# Sequence edits at the interface between a nanobody and TusC/DsrF

The target was the sulfur relay protein TusC/DsrF from Tolumonas, possibly a single domain of it: MNQIAFIFRQPPYGNACGREGLDALLATSAYSENLAAFFMDDGVYQLLSHQQPTGILAKDHSAMFRLCALYDIEHLYVSEKALIERNIDPTQLLMPVIVLTADAFYHMLSAYPVKLMF

The starting binder was a 126-residue nanobody: QVQLVESGGGPVEAGGSLRLSCAASGRTESIYLLAWFRQAPGKEREFLSVLIEEDNFPSIADSVKGRFTMSRDPAKITVYLQMNGLKPEDTAVYYCAAVTSRETVSDNKASSYSDWGQGTQVTVSS

The two are predicted to dock like this:
């Protein structure tokens, strides 16, 4: 059943929180299949291509999130509110996700008793 | 691939109640989202409610929150839409819909849903 939510709230640049969150998610998947990743606020930028003109030092961060499929991590939820506020079209996201309305996002997140922030 | 069959529609007086059913068959284990939509004459399909990943609380659209509730049979092959306090504005064809593919989807967009039932007519009279 639902056990651990990995919550991504910060962008991929400026700190290592997104990388640390992904590493923790992948490592934890060896012990549990009851995991989900939630992307809200600036965390939605973790799922975008980093080949934009502003990405002179861009890394292939999107390729690392695609490892979720190889590790059978299928519960990837994205806040619709965060996408709309940032003018991001869901088709820009580089991997399959379920985009949830604010109410659905909060309700789904509440079903995970353990929440880890990144 | 799943097959969805709605039932329970019909005429009802304003203020009354109806309970719609959606029976799912086929590869029901592949369902990631299972939702109710409705379509009034001349309008686009309107999202009403969804169950995500079968095991979660239903999310209900603001337009019907407090009057409509969605629930599931414990065997998880039938879902229900309980409709209370019905109004003439609720007159529409009600559809059950499912998402069965692992592509990027939005829970409230009809275009995300790959499998649809035939619909059941609800007619609310004054």
């Amino acid at each position: 059943m639902n056990q651990i939510a990995f919550i991504f709230r910060q962008p991929p640049y400026g700190n290592a929180c997104g990388r640390e969150g992904l590493d923790a998610l992948l490592a934890t998947s060896a012990y549990s299949e009851n995991l989900a990743a939630f992307f809200m606020d600036d965390g939605v930028y973790q799922l975008l291509s980093h080949q934009q003109p502003t990405g002179i030092l861009a890394k292939d961060h999107s390729a690392m999130f695609r490892l979720c499929a190889l590790y059978d991590i299928e519960h990837l939820y994205v806040s619709e509110k965060a996408l709309i506020e940032r003018n991001i079209d869901p088709t820009q996201l580089l991997m399959p996700v379920i985009v949830l309305t604010a109410d659905a996002f909060y309700h789904m997140l509440s079903a995970y008793p353990v929440k880890l922030m990144f | 691939q799943v097959q969805l069959v709605e039932s329970g529609g019909g005429p009802v007086e304003a203020g009354g109640s109806l309970r719609l059913s959606c029976a799912a068959s086929g590869r029901t284990e592949s369902i990631y989202l299972l939702a109710w939509f409705r379509q009034a004459p001349g309008k686009e399909r309107e999202f009403l409610s969804v169950l995500i990943e079968e095991d979660n609380f239903p999310s209900i659209a603001d337009s019907v929150k407090g009057r409509f509730t969605m629930s599931r049979d414990p065997a998880k092959i039938t879902v229900y839409l309980q409709m209370n306090g019905l109004k003439p504005e609720d007159t529409a064809v009600y559809y059950c819909a499912a998402v069965t593919s692992r592509e990027t989807v939005s829970d409230n967009k009809a275009s995300s849903y790959s499998d649809w039932g035939q619909g059941t007519q609800v007619t609310v009279s004054s």

The site considered here comprised a strand of the target running from I98 to T101, the loop before it (M95 to V97), and a helical stretch after it (D103, A104, H107, M108 and A111). E74, H75, Y77, E80 and P90 completed the surface. Both chains are numbered sequentially, without an antibody numbering scheme.

All structures and outcomes below were computed, and none has been tested by experiment. Each design was compared with the parent sequence, meaning the best binder up to that point. The starting nanobody could not be placed reliably on the target, so its residues had no assignable contacts.

## The middle of CDR3

The first design combined R102L and D107E in the binder's CDR3, removing a positive charge and lengthening an acidic side chain. With these edits, the binder was expected to bind less tightly. Its placement remained uncertain, and neither edit could be singled out.

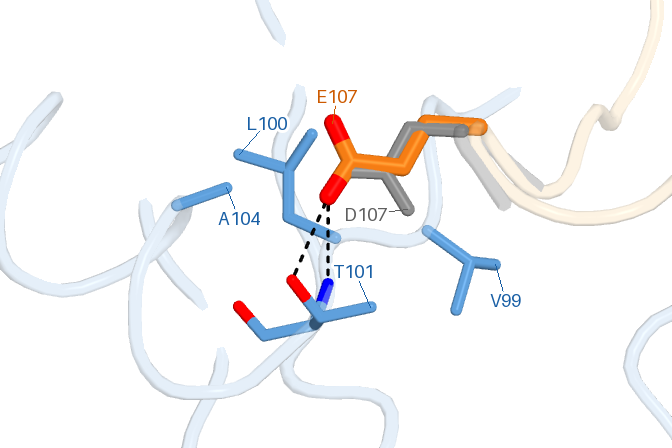
The D107E site near target V99, L100, T101 and A104, with the old side chain in gray, the new one in orange and target residues in blue. Only one of the repeated predictions is pictured each time, with dashes for its possible hydrogen bonds; the text follows the consensus of the predictions, so the two can differ.

The second design carried R102S alone, exchanging the long, charged arginine for a small polar residue. Once R102S was in the sequence, predicted affinity was lower. No dependable pose emerged, but the result suggested that arginine supplied something serine could not.

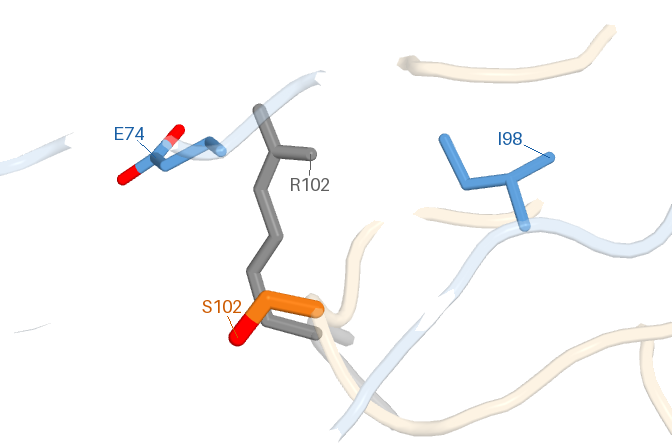
R102S, shown with target E74 and I98.

The third design paired R102K, which preserved the charge, with N108L, which replaced a CDR3 amide with a hydrophobic group. The modelled grip of this variant on the target loosened. With two edits and no settled pose, it did not establish whether lysine could stand in for arginine.

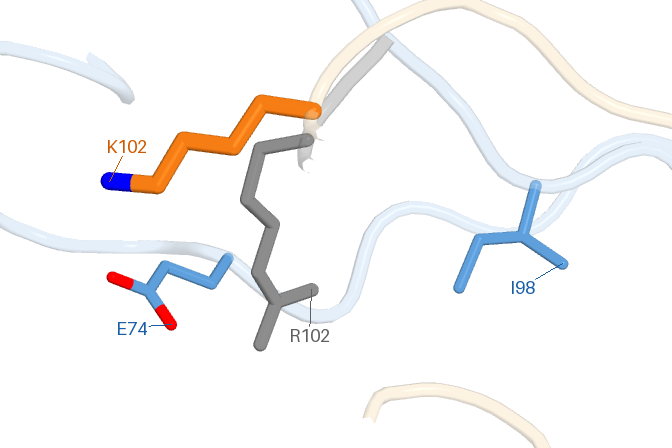
R102K, shown with target E74 and I98.

The fourth design, E103L, replaced the acidic residue next to binder R102 with leucine. With E103L, the binder was expected to bind less tightly. There were no reliable contacts to explain why.

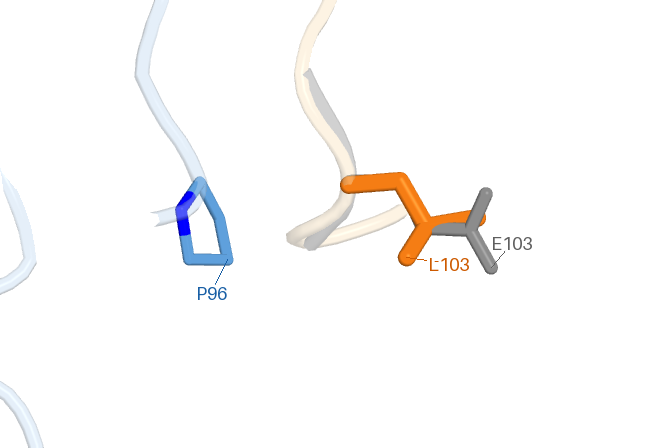
E103L beside target P96.

## CDR2 and CDR3

The fifth design, I52H, put a polar ring in place of a branched hydrophobic side chain in CDR2. Predicted affinity fell. Position 52 may prefer a nonpolar residue, although the binding geometry was still unresolved.

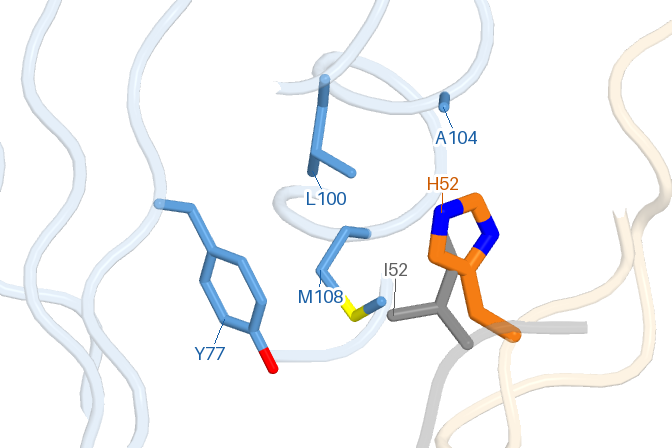
I52H among target Y77, L100, A104 and M108.

The sixth design joined E53V, which removed an acid from CDR2, to R102S. The variant's computed grip loosened, again without a clear pose. Since R102S had been unfavorable alone, the effect of valine remained unknown.

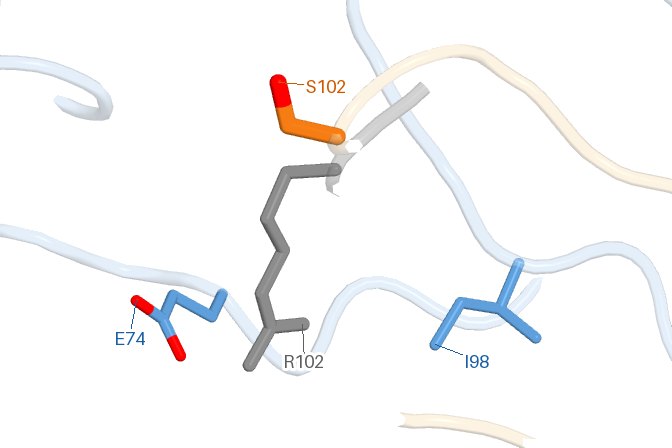
The R102S edit of the sixth design, near target E74 and I98.

The seventh design made two CDR3 edits, T104N and D107F, exchanging a hydroxyl for an amide and an acid for an aromatic ring. With both, the binder was expected to bind less tightly. Its position was too uncertain to support a structural explanation.

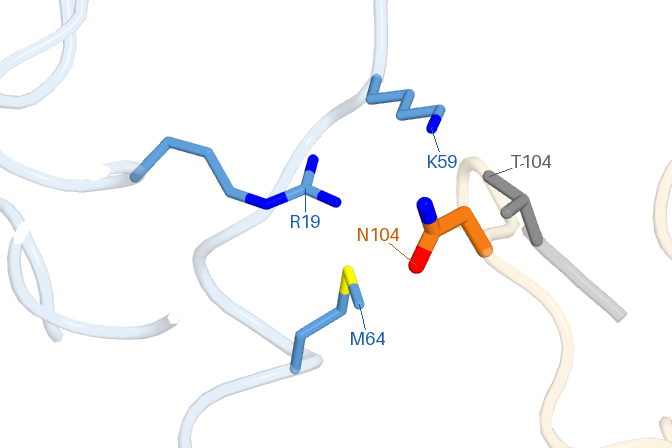
T104N near target R19, K59 and M64, with the old binder laid onto the new pose.

The eighth design, V105M, replaced a compact CDR3 valine with a longer, flexible side chain. Once methionine was present, predicted affinity was lower, and the pose stayed undefined. Valine favors an extended backbone, which may have mattered here.

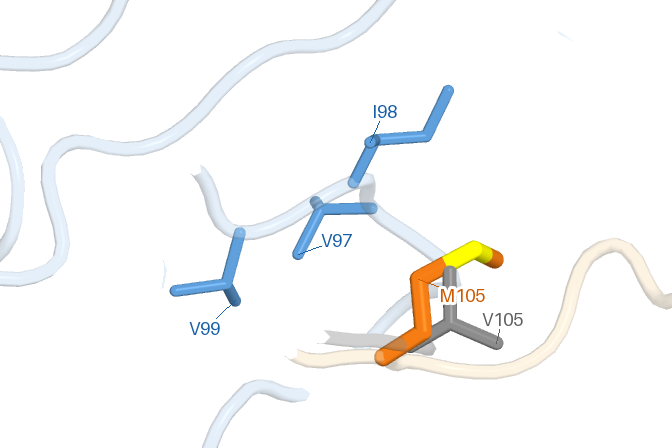
V105M alongside target V97, I98 and V99.

The ninth design combined T104G, which removed a side chain altogether, with D107E. The modelled grip of this variant loosened. It too lacked a trustworthy placement, leaving the two edits inseparable.

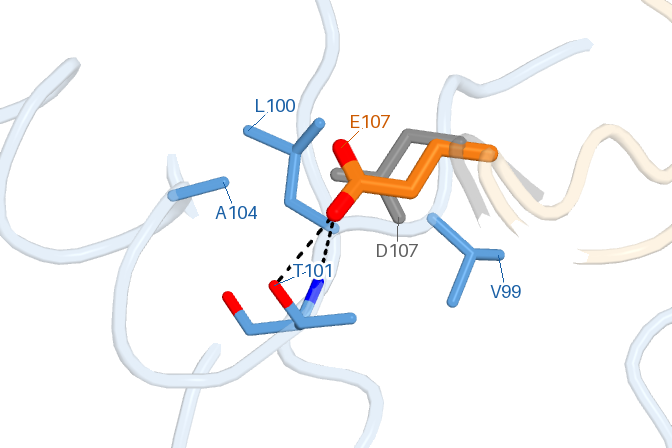
The D107E edit of the ninth design, near target V99, L100, T101 and A104.

The tenth design, E54S with D55N, neutralized two adjacent acids in CDR2, neither of which had known contacts. With these edits, the binder was expected to bind more tightly, and it became the parent sequence. A defined pose now appeared, in which binder N55 hydrogen-bonded to the backbone of target H107 and lay against M108, while binder S54 made no consistent contact. Unlike a charged aspartate, asparagine can donate a hydrogen bond, and neutral groups are easier to bury beside methionine. Either edit, or the combined loss of charge, could have been responsible.

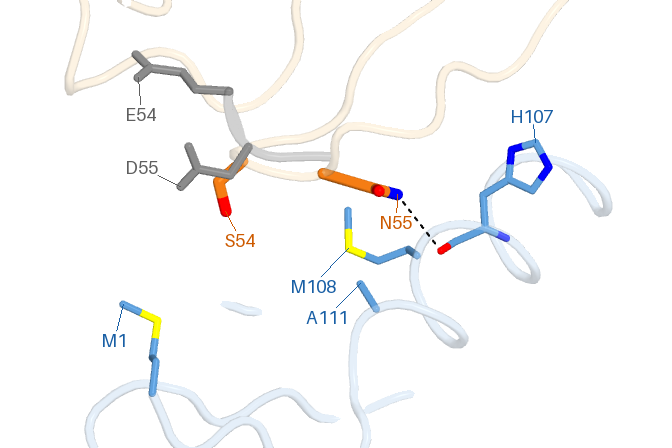
D55N and E54S, shown with target M1, H107, M108 and A111.

## The target strand and its flanks

The eleventh design was T104Y. In the parent sequence, binder T104 rested on target V97 and hydrogen-bonded to its backbone. Once tyrosine was in the sequence, predicted affinity was far lower. The binder no longer had a reliable pose. Threonine probably suited this spot because it holds a hydroxyl and a methyl group close to the main chain. Tyrosine cannot reproduce that arrangement, and neither could the asparagine or glycine tried earlier alongside other edits.

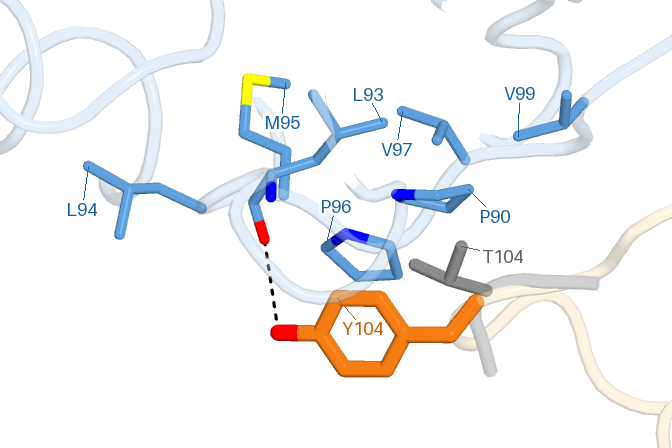
T104Y near target P90, M95, P96, V97 and V99.

The twelfth design, Y32R, altered a CDR1 tyrosine that only grazed target E74 and I98. The variant's computed grip tightened greatly, and R32 was carried forward. The arginine packed against target I98, while binder E53 lost its packing on target H75. Its flexible hydrocarbon stem may have fitted against isoleucine better than a rigid ring, and its charge may have suited the vicinity of E74. No salt bridge from R32 was seen, however, and the contacts did not fully explain so large a gain.

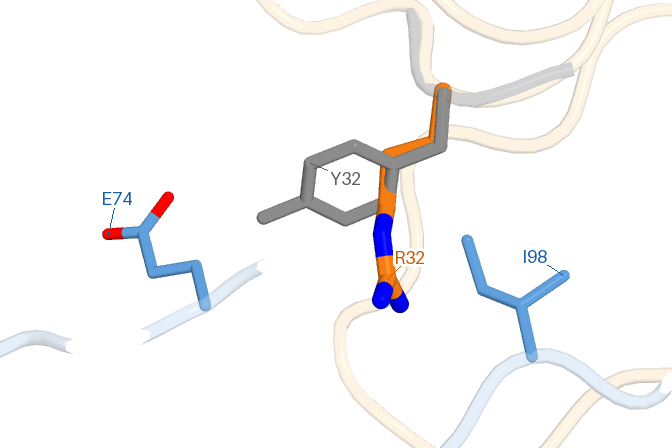
Y32R beside target E74 and I98.

The thirteenth design combined D107I and S114G in CDR3. Binder D107 had paired with target V99 through a backbone hydrogen bond, touched L100, and hydrogen-bonded to both the side chain and backbone of T101. Binder S114 had no persistent contact. With these edits, the binder was expected to bind more tightly, and both entered the parent sequence.

I107 kept the backbone bond to target V99 and packed on L100 and T101, while G114 made no steady contact. The gain came despite the loss of the aspartate's hydrogen bonds to T101, of binder I52's packing on target L100 and A104, and of a backbone hydrogen bond from binder P58 to target H107. A branched, strand-favoring residue plausibly suited this largely nonpolar patch better than an acid, although a contribution from glycine could not be excluded.

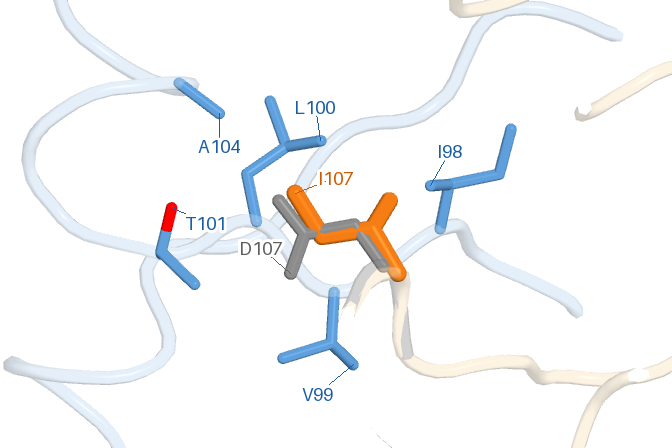
D107I against target I98, V99, L100, T101 and A104.

The fourteenth design paired N55S with I107Y. Binder N55 lay against target M108, and I107 held the backbone bond to V99 and the packing on L100 and T101. Once both edits were present, predicted affinity was much lower. S55 still touched target M108, and Y107 packed on L100, T101 and A104 and hydrogen-bonded to T101, but the backbone bond to V99 was gone. Binder N108 also lost its hydrogen bond to target E80 and its packing on T101, and binder S59 left target A104. The bulky ring may have pushed CDR3 away from the strand, though the share due to N55S was unknown.

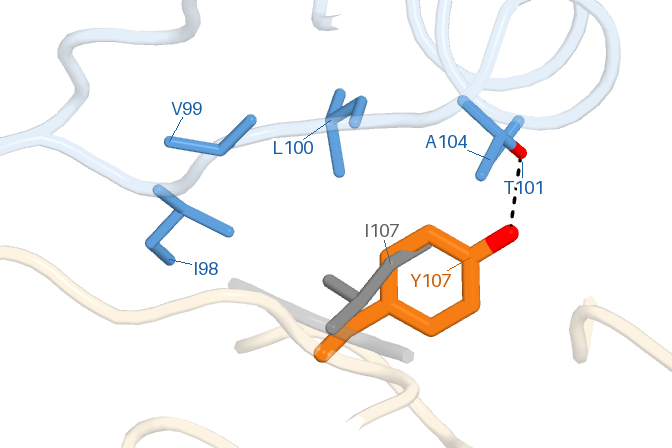
I107Y against target I98, V99, L100, T101 and A104.

The fifteenth design combined R102H and I107S. In the parent sequence, binder R102 formed a salt bridge with target E74, and I107 made the strand contacts just described. The modelled grip of this variant loosened. H102 merely brushed target E74 and P96, and S107 kept the backbone bond to V99 without the side-chain packing. Binder I52 and P58 regained their contacts with target L100 and H107, respectively, but evidently did not compensate. Either the lost salt bridge or the lost packing could explain the decline, and the former was consistent with the earlier setbacks on replacing R102.

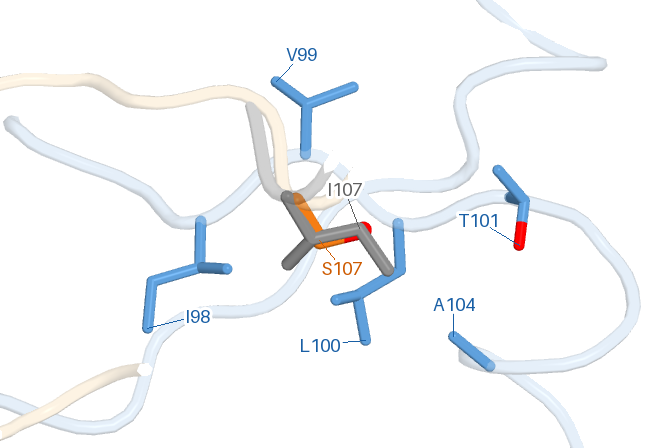
I107S against target I98, V99, L100, T101 and A104.

The sixteenth design, S101N, changed a CDR3 serine that had no lasting contact with the target. With S101N, the binder was expected to bind about as tightly as before, and the parent sequence was retained. The asparagine also made no stable contact, which probably explained the tolerance.

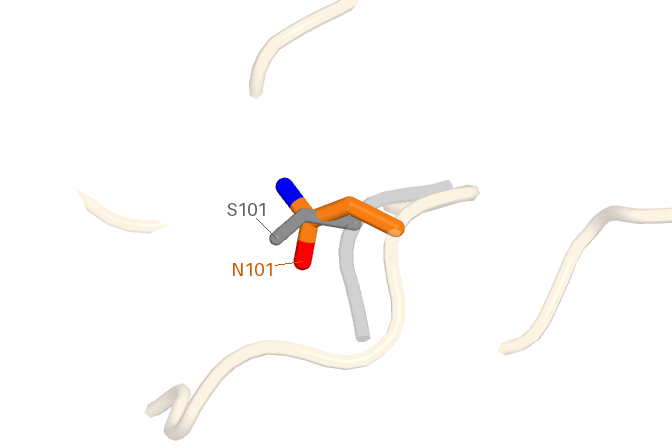
S101N, with no target residue close enough to be drawn.

## The interface as a whole

The thirteenth design was the best overall. It carried Y32R, E54S, D55N, D107I and S114G, had a confidently modelled interface, and was predicted to bind far more tightly than the starting nanobody.

Its sequence was: QVQLVESGGGPVEAGGSLRLSCAASGRTESIRLLAWFRQAPGKEREFLSVLIESNNFPSIADSVKGRFTMSRDPAKITVYLQMNGLKPEDTAVYYCAAVTSRETVSINKASSYGDWGQGTQVTVSS

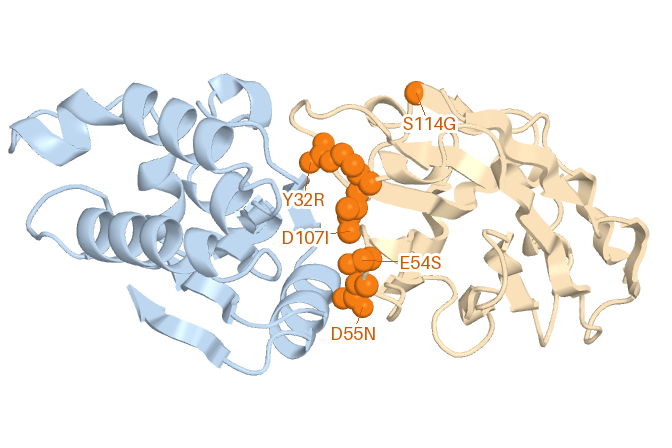
The final complex, with the target in pale blue, the binder in pale orange and side chains that differ from the start as orange spheres.

The predictions favored a binder whose CDR3 ran along the target strand, with V105 making backbone hydrogen bonds to target V97 and V99, and I107 to V99. Compact, branched side chains suited this segment: threonine at 104 to bond with the backbone of target M95 and V97, valine at 105 against I98, and isoleucine at 107 against L100 and T101. Binder R32 and L33 also covered target I98, and arginine at 32 gave a large predicted gain on its own.

Around this core, the models favored arginine at binder position 102 opposite target E74, and the uncharged binder residues I52 and N55 against target M108. Hydrogen bonds from binder E53 to target H75 and Y77 and from binder N108 to target E80 completed the rim, together with packing of binder S59 on target A104 and a salt bridge from framework K65 to target D103. None of these rim contacts was tested in isolation.

The predictions argued against a bulky ring at binder position 104, the loss of arginine at 102, and the acidic pair at 54 and 55. Less directly, because other edits accompanied them, they disfavored aromatic, acidic or very small residues at 107. Added side-chain contacts appeared to be a poor exchange for backbone pairing with the target strand.